Side-chain recognition in a minibinder for toxin FitB

The target was FitB from Cyanobacteriota, a protein of the kind found in bacterial toxin–antitoxin pairs.

Target sequence: MTSINLSVITIEEIYYGLTAKPNSRIQNWFEIFLTTHCKIFPITSEIAKSAGELRGILKTQGKPRSQADILIAATAKIHSMTLVTRNIKDFEGCGISTLNPFI

The binder was a miniprotein of 67 residues.

Starting sequence: QLKFGPGSYFPVRGFLVPDSEVLDEKGKKVFQAFFMPLFVADLADDDDEEAIKKIDEYKEIIDEILQ

Backbone model:
Amino acid sequence: MTSINLSVITIEEIYYGLTAKPNSRIQNWFEIFLTTHCKIFPITSEIAKSAGELRGILKTQGKPRSQADILIAATAKIHSMTLVTRNIKDFEGCGISTLNPFI
Amino acid sequence: QLKFGPGSYFPVRGFLVPDSEVLDEKGKKVFQAFFMPLFVADLADDDDEEAIKKIDEYKEIIDEILQ
């Protein structure tokens, strides 16, 4: 395993959390972690299109998902990646591979 | 199961791993450790020595495995 891959959506969520509940020890460590161990993936036009199509399909199936989750799922799909998550049920029907690291 | 929400530092929704990469037990421990610091941070403030120690332990596990 050469790096930790993150969506920019995850970056936004992390900084939202660190702003809402400040913790300088975690923020300092996390910023070093980002620069030393992470590869960050943007939301491209291709990913946005894939996410919009997927979210629309899931809505018509009565399975609405958050925009954040769908953008992350679309990133995984476009880049042929598995999403490592504790919440595999939130990504059912997204057409991506998931892994719960605690199972 | 941990609670998720915009008001928590973590857990993050997830991490991305190339389909071609096989996660062994060490790889899984990296993701386990990363998720666990979020849980501990929800319980800690800067003065809580026990919580700070646990956060440092998880940080060391992540850094050591990703070297």
């Amino acid at each position: 395993m050469t790096s930790i891959n993150l969506s920019v959506i995850t970056i936004e969520e992390i900084y939202y959390g660190l702003t809402a509940k400040p913790n300088s020890r975690i923020q300092n460590w996390f910023e070093i972690f980002l620069t030393t161990h992470c590869k960050i993936f943007p939301i491209t036009s291709e990913i946005a299109k894939s996410a919009g199509e997927l979210r629309g399909i899931l809505k018509t199936q009565g399975k609405p998902r958050s925009q954040a989750d769908i953008l992350i799922a679309a990133t995984a799909k476009i880049h042929s990646m598995t999403l490592v998550t504790r919440n595999i049920k939130d990504f059912e029907g997204c057409g991506i591979s998931t892994l719960n690291p605690f199972i | 199961q941990l609670k998720f929400g915009p008001g928590s530092y973590f857990p993050v929704r997830g991490f991305l791993v190339p389909d071609s990469e096989v996660l062994d037990e060490k790889g899984k421990k990296v993701f386990q450790a990363f998720f666990m610091p979020l849980f501990v941070a929800d319980l800690a403030d800067d003065d809580d020595e026990e919580a700070i120690k646990k956060i440092d332990e998880y940080k060391e596990i992540i850094d050591e495995i990703l070297q």

The site on the target included strand residues around N5 and T82–V84, helical surfaces bearing I14, R25, W29 and F33, and a terminal loop containing P101 and F102. The starting binder covered it with an opening loop, a strand and two helices. All structures and binding effects described here were computed, and none was tested by experiment. Each trial edited the running best, initially the starting design, and every edit refers to a binder position.

Trial 1. Q32N/K59Y changed both helices. In the first, Q32 had hydrogen-bonded to the backbone of target P101 and packed against P101 and F102. In the second, K59 had rested on target W29, near the like charge of R25. The calculation strongly disfavored the pair, and the starting design was kept. No reliable bound arrangement emerged. The shorter amide may have fallen short of the terminal loop, or tyrosine may have fitted poorly, but the two effects could not be separated.

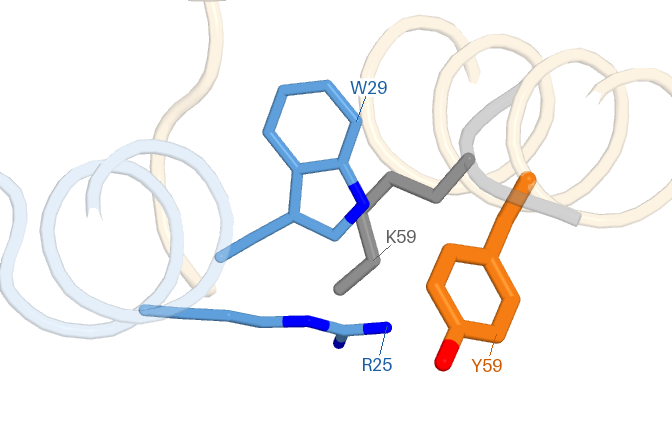
K59Y is shown with target R25 and W29, with the old side chain gray, the new one orange and target residues blue, as in all the close-ups. Each close-up shows one of several predicted models, with close polar atoms joined by dashes; the text counts only contacts that most of the models share.

Trial 2. F15I replaced a strand residue that had packed on target I4 and L6 and paired its backbone with V84. Predicted binding was improved, and the variant became the running best. Isoleucine preserved those contacts, while binder I62 and D63 gained contacts with target H37. A β-branched side chain suits a strand, so it probably supported the backbone pairing while still covering the aliphatic patch.

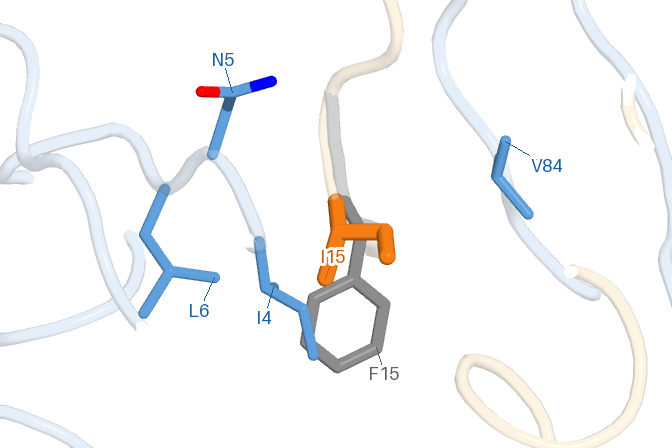
F15I is shown with target I4, N5, L6 and V84.

Trial 3. F10L/L66A altered both ends of the binder. F10, in the opening loop, had lain against target G17 and L18, and L66, in the second helix, against target M1, I4 and H37. The variant underperformed in silico and was dropped. L10 found no stable partner, and A66 only grazed target M1 and H37. Lost nonpolar coverage at either position could have been responsible.

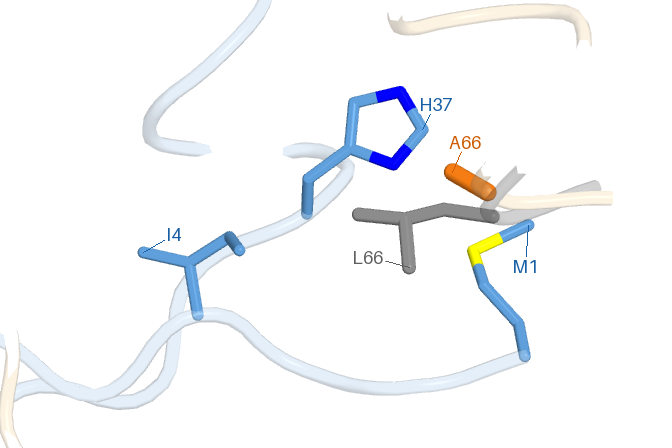
L66A is shown with target M1, I4 and H37.

Trial 4. L66N changed only the leucine that had touched target M1, I4 and H37. Predicted binding was reduced, and leucine was retained. Asparagine packed on target H37 and hydrogen-bonded to it, but left M1 and I4. The new polar bond apparently did not repay the loss of hydrophobic contact.

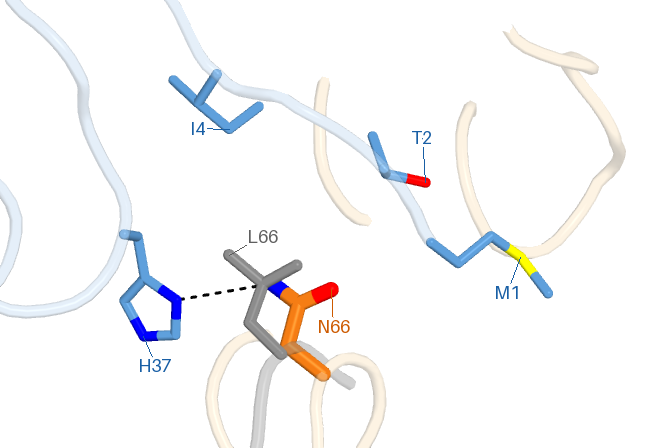
L66N is shown with target M1, T2, I4 and H37.

Trial 5. P37L replaced a proline in the first helix that had packed on target W29. The calculation favored this edit, which joined F15I in the running best. Leucine also packed on W29, while binder I62 gained contact with the same ring and binder F35 with target V84. Leucine offers a larger nonpolar surface and the backbone NH that proline lacks, so a better-seated helix was a plausible cause.

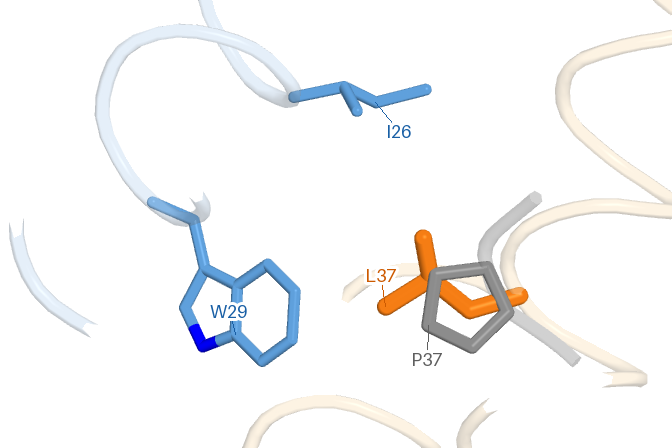
P37L is shown with target I26 and W29.

Trial 6. D19E lengthened an acidic residue in the loop after the strand. D19 had paired its backbone with target S80, packed on S80 and M81, and hydrogen-bonded to the side chain and backbone of T82. Predicted binding was essentially unchanged, and the edit was not adopted. Glutamate kept the backbone bond and the packing but lost the bonds to target T82. Those bonds may have contributed little, as is common where water competes for polar groups.

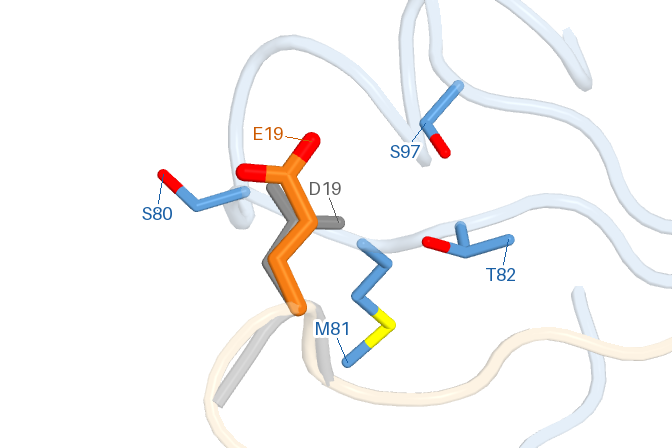
D19E is shown with target S80, M81, T82 and S97.

Trial 7. Y9W enlarged an aromatic residue in the opening loop that had packed on target A20 and K21 and formed a backbone bond with G17. The variant performed about equally in silico, so tyrosine stayed. Tryptophan reproduced the same contacts, suggesting that the larger ring found little additional surface to cover.

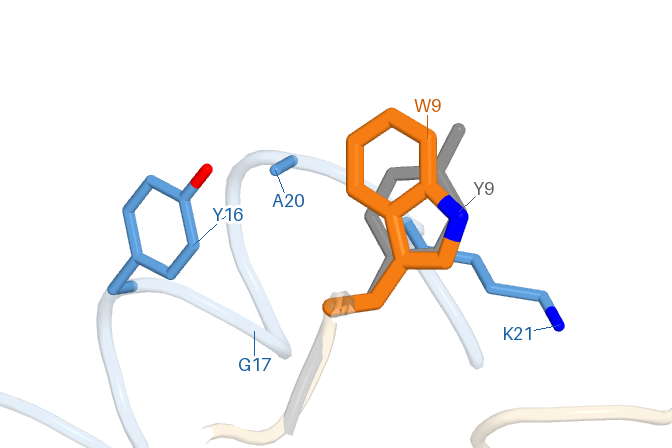
Y9W is shown with target Y16, G17, A20 and K21.

Trial 8. G14Y/F34W added bulk to the strand and the first helix. G14 had made a backbone hydrogen bond to target T10, and F34 had packed on target F33. The combination was computed to be unfavorable and was set aside. Y14 hydrogen-bonded to target D69 and packed on I72, L83, T85 and F91, while W34 touched target I14, W29, F30 and F33. Meanwhile, binder R13 lost its contacts with target I72, N87 and D90. Either ring may have gained its contacts at the price of crowding the interface.

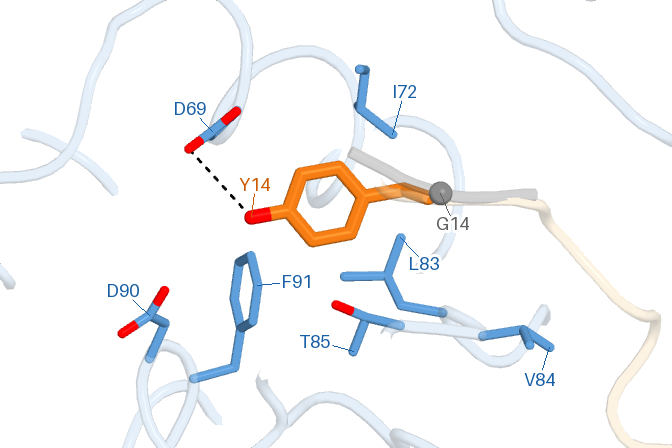
G14Y is shown with target D69, I72, L83, V84, T85, D90 and F91.

Trial 9. V12N/V17Y replaced two valines. V12, in the loop before the strand, had packed on target I14. V17, within the strand, had packed on target V84 and paired its backbone with T82. The variant outperformed the running best in silico, and both edits were carried forward. N12 packed on target R86 and formed a backbone bond with it, while binder P11 took over the contact with target I14. Y17 kept the backbone pairing and shifted its packing to target M1. Extended pairing and new coverage of the target's N-terminus were both possible explanations.

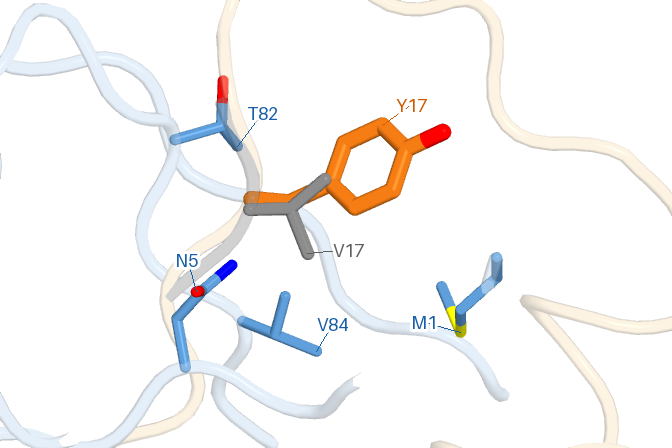
V17Y is shown with target M1, N5, T82 and V84.

Trial 10. D42W changed a residue in the first helix whose backbone had hydrogen-bonded to target K21. The calculation disfavored it, and aspartate remained. Tryptophan kept that bond and packed on target G17 and K21, but binder Y9 lost its hold on target G17, A20 and K21. The indole seemed to compete for a surface that the opening loop already occupied.

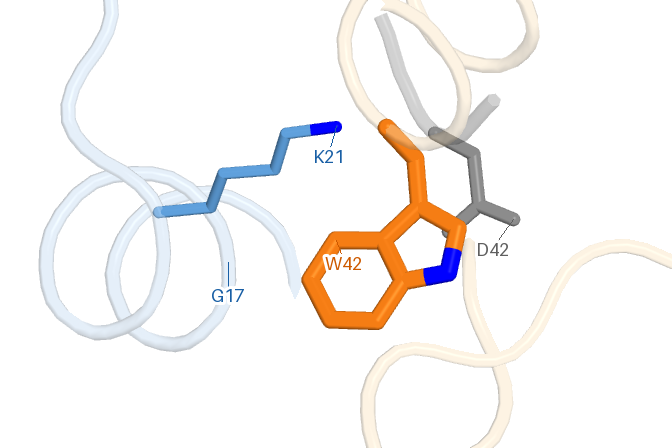
D42W is shown with target G17 and K21.

Trial 11. F10V/D63V replaced the loop phenylalanine that had covered target G17 and L18, together with an aspartate in the second helix that had hydrogen-bonded to target W29. Predicted binding was reduced, and neither edit was kept. V10 made no lasting contact, V63 only brushed target W29 and H37, and binder Y9 again came away from the target. As in trial 3, a smaller residue at position 10 failed to reach, although the lost bond to W29 could also have mattered.

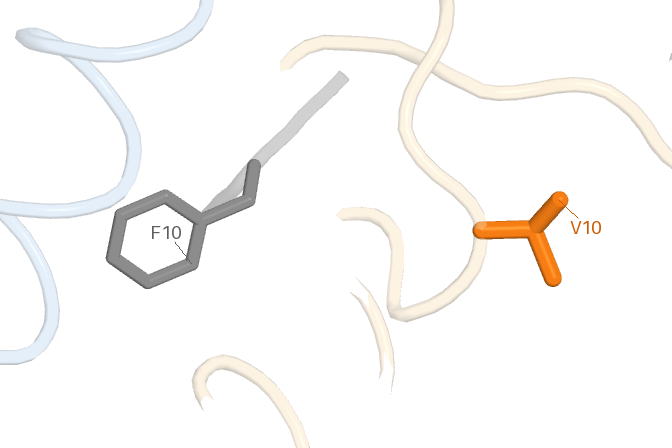
F10V is shown with the old binder superimposed on the new pose and no target residue near enough to be drawn.

Trial 12. K28L/Q32E altered the face of the first helix that met the target's terminal loop. K28 had packed on target P101, and Q32 had bonded to the P101 backbone while packing on P101 and F102. The pair was computed to be unfavorable, leaving the running best in place. L28 still touched target P101, but E32 retained only F102. A carboxylate cannot donate a hydrogen bond to a backbone carbonyl and is costly to bury, which may explain the result, though K28L was not tested alone.

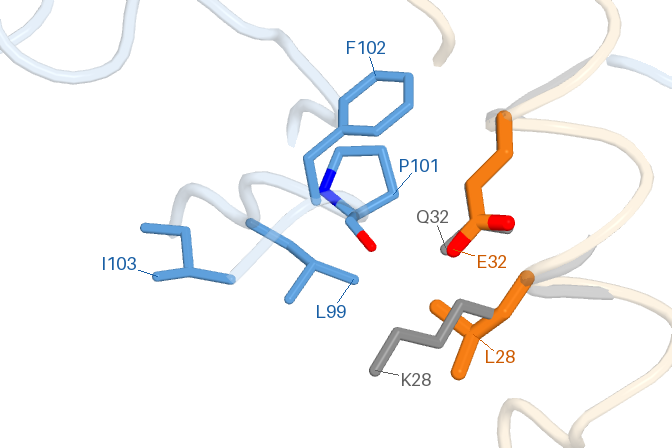
Q32E and K28L are shown with target L99, P101, F102 and I103.

Trial 13. F4L/Q32I changed a loop residue that had packed on target E13, along with the glutamine that had engaged target P101 and F102. Predicted binding was about the same, and the edits were not carried forward. L4 had no persistent contact. I32 lacked the hydrogen bond but packed on both P101 and F102. Unless the two edits offset each other, nonpolar coverage of this loop could stand in for the glutamine's bond.

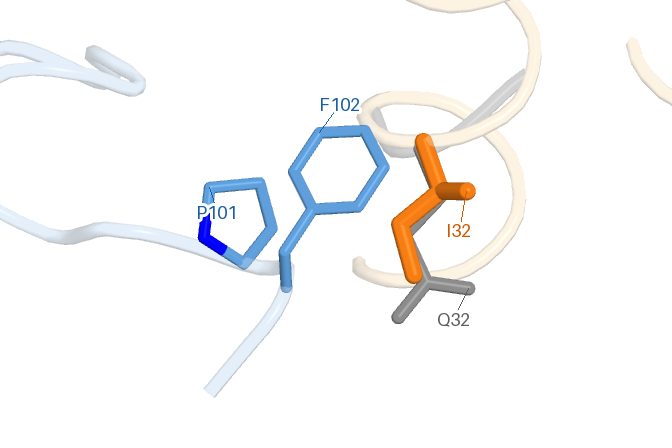
Q32I is shown with target P101 and F102.

Trial 14. F34R/L43I changed two residues of the first helix. F34 had packed on target F33, whereas L43 had scarcely reached target K21. The variant underperformed severely in silico and was discarded. The model gave no dependable pose from which to read new contacts. Placing a charge in a nonpolar part of the interface was the likelier cause, but the edits were not separated.

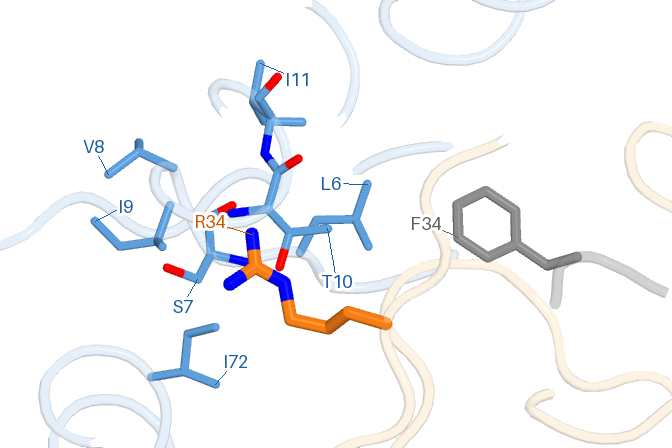
F34R is shown with the variant superimposed on the earlier design's pose, near target L6, S7, V8, I9, T10, I11 and I72.

Trial 15. R13P replaced a loop arginine that had formed salt bridges with target E13 and D69 and packed on T85 and F91. The calculation showed no clear preference, and arginine was kept. Proline made only glancing contact with target T10, E13, V84 and T85, and binder N12 lost target R86. However, binder L2 and F4 gained contacts around target R86 and N87. This rearrangement may have compensated, or the salt bridges may have been worth little after the cost of shedding water.

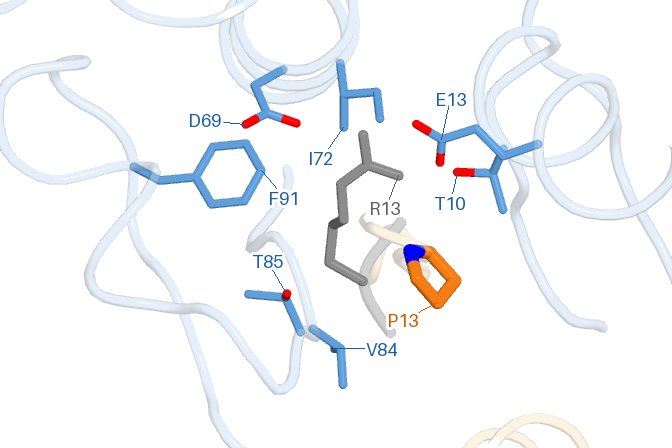
R13P is shown with target T10, E13, D69, I72, V84, T85 and F91.

Trial 16. L43K/K59I altered a residue in each helix. L43 had lain at the edge of target K21. K59 had packed on target W29 and hydrogen-bonded to the backbone of R25, close to that arginine's positive charge. The pair was computed to be favorable and entered the running best. K43 remained marginal, and I59 packed on W29 without the charge conflict. Binder F34 and L38 also gained contact with target I14. Relief of repulsion by a compact hydrophobic residue was a plausible reason, although neither edit was isolated. Tyrosine had also removed the charge in trial 1, but it was bulkier and came with Q32N.

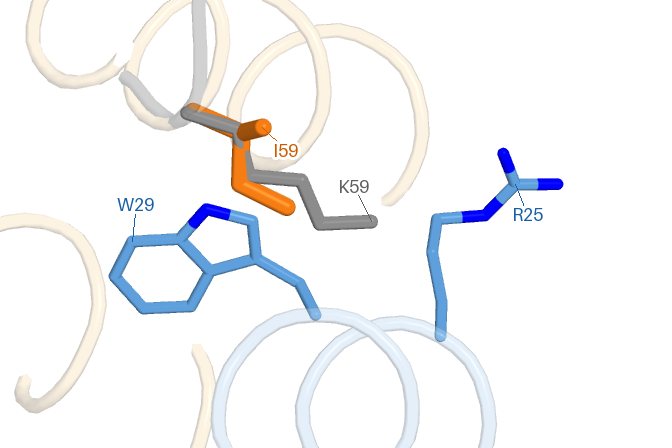
K59I is shown with target R25 and W29.

Trial 17. A41G removed a methyl group from the first helix, where alanine had only skimmed target K21 and I26. Predicted binding was effectively unchanged, and alanine stayed. Glycine made the same faint contacts, suggesting that the methyl group added little to recognition.

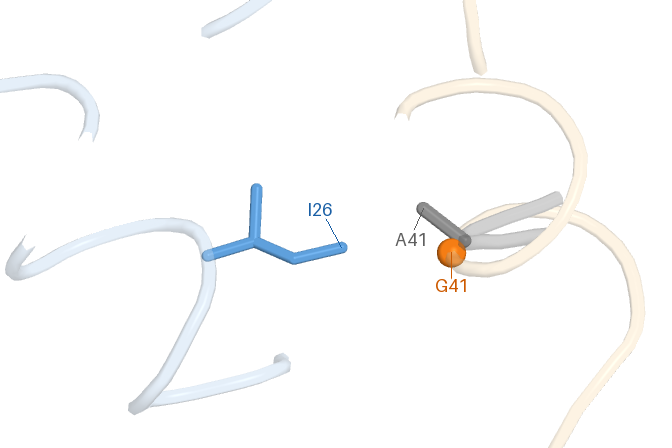
A41G is shown with target I26.

Trial 18. L66F enlarged the residue in the second helix that had packed on target M1 and H37. The variant was roughly level with the running best in silico and was not adopted. Phenylalanine touched target T2, S3, I4 and H37, while binder V30 lost target M1 and I4. The ring appeared to redistribute nonpolar contact without a net gain.

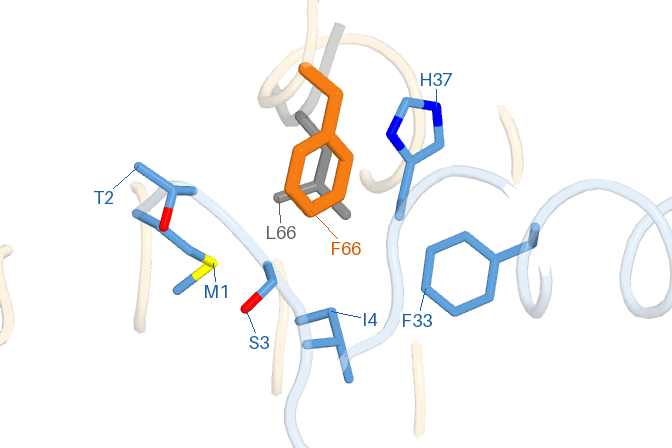
L66F is shown with target M1, T2, S3, I4, F33 and H37.

Trial 19. Q32N/F34A shortened two side chains in the first helix. Q32 had bonded to target P101 and packed on P101 and F102, and F34 had packed on target I14 and F33. Predicted binding was sharply reduced, and the running best stood. N32 reached only F102, while A34 had no consistent contact. The helix probably lost support on two separate patches, although the share due to each edit was unknown.

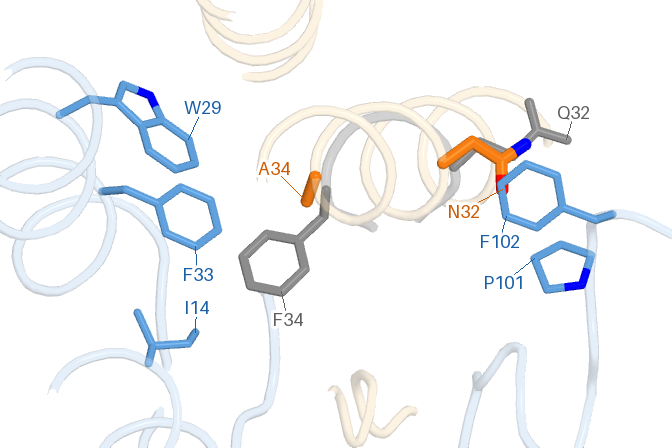
Q32N and F34A are shown with target I14, W29, F33, P101 and F102.

The best design overall came from trial 16 and carried V12N/F15I/V17Y/P37L/L43K/K59I. It far outperformed the starting design in silico, and its interface was modeled with confidence.

Final sequence: QLKFGPGSYFPNRGILYPDSEVLDEKGKKVFQAFFMLLFVADKADDDDEEAIKKIDEYIEIIDEILQ

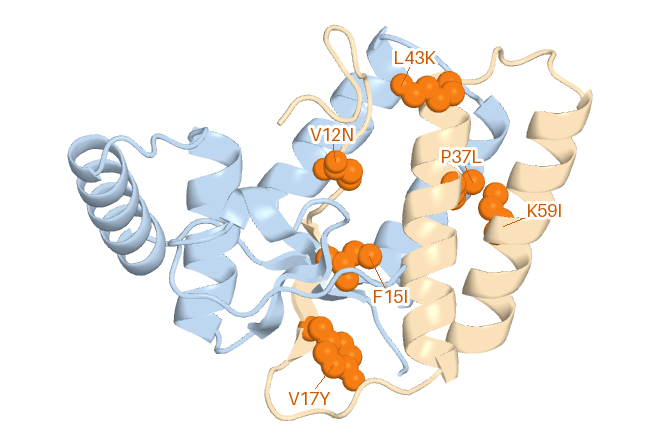
The whole final complex is shown with the target pale blue, the binder pale orange and the side chains that differ from the start as orange spheres.

For this target, the predictions favored backbone pairing flanked by well-fitted nonpolar side chains. Binder residues 14–17 ran along target N5, T82 and V84, with further backbone bonds from binder N12 and D19 at either end. Single edits supported isoleucine at binder position 15, beside target I4, and leucine at 37, against target W29. Position 66 did better with leucine or phenylalanine than with a small or polar residue. Binder L16, F31 and F35 also packed broadly but were never varied.

Paired edits gave less certain guidance. They favored N12 together with Y17, and K43 together with I59, which placed an uncharged side chain near target R25. They also pointed to keeping phenylalanine at binder positions 10 and 34, and to glutamine or isoleucine at 32, covering both target P101 and F102. Binder positions 9, 13, 19 and 41 tolerated the replacements tried.

The predictions argued against shrinking the hydrophobic anchors, placing charge at binder positions 32 or 34, or using asparagine at 32. They also disfavored bulky rings at 42, and at 14 and 34 together, where new contacts came with the loss of existing ones.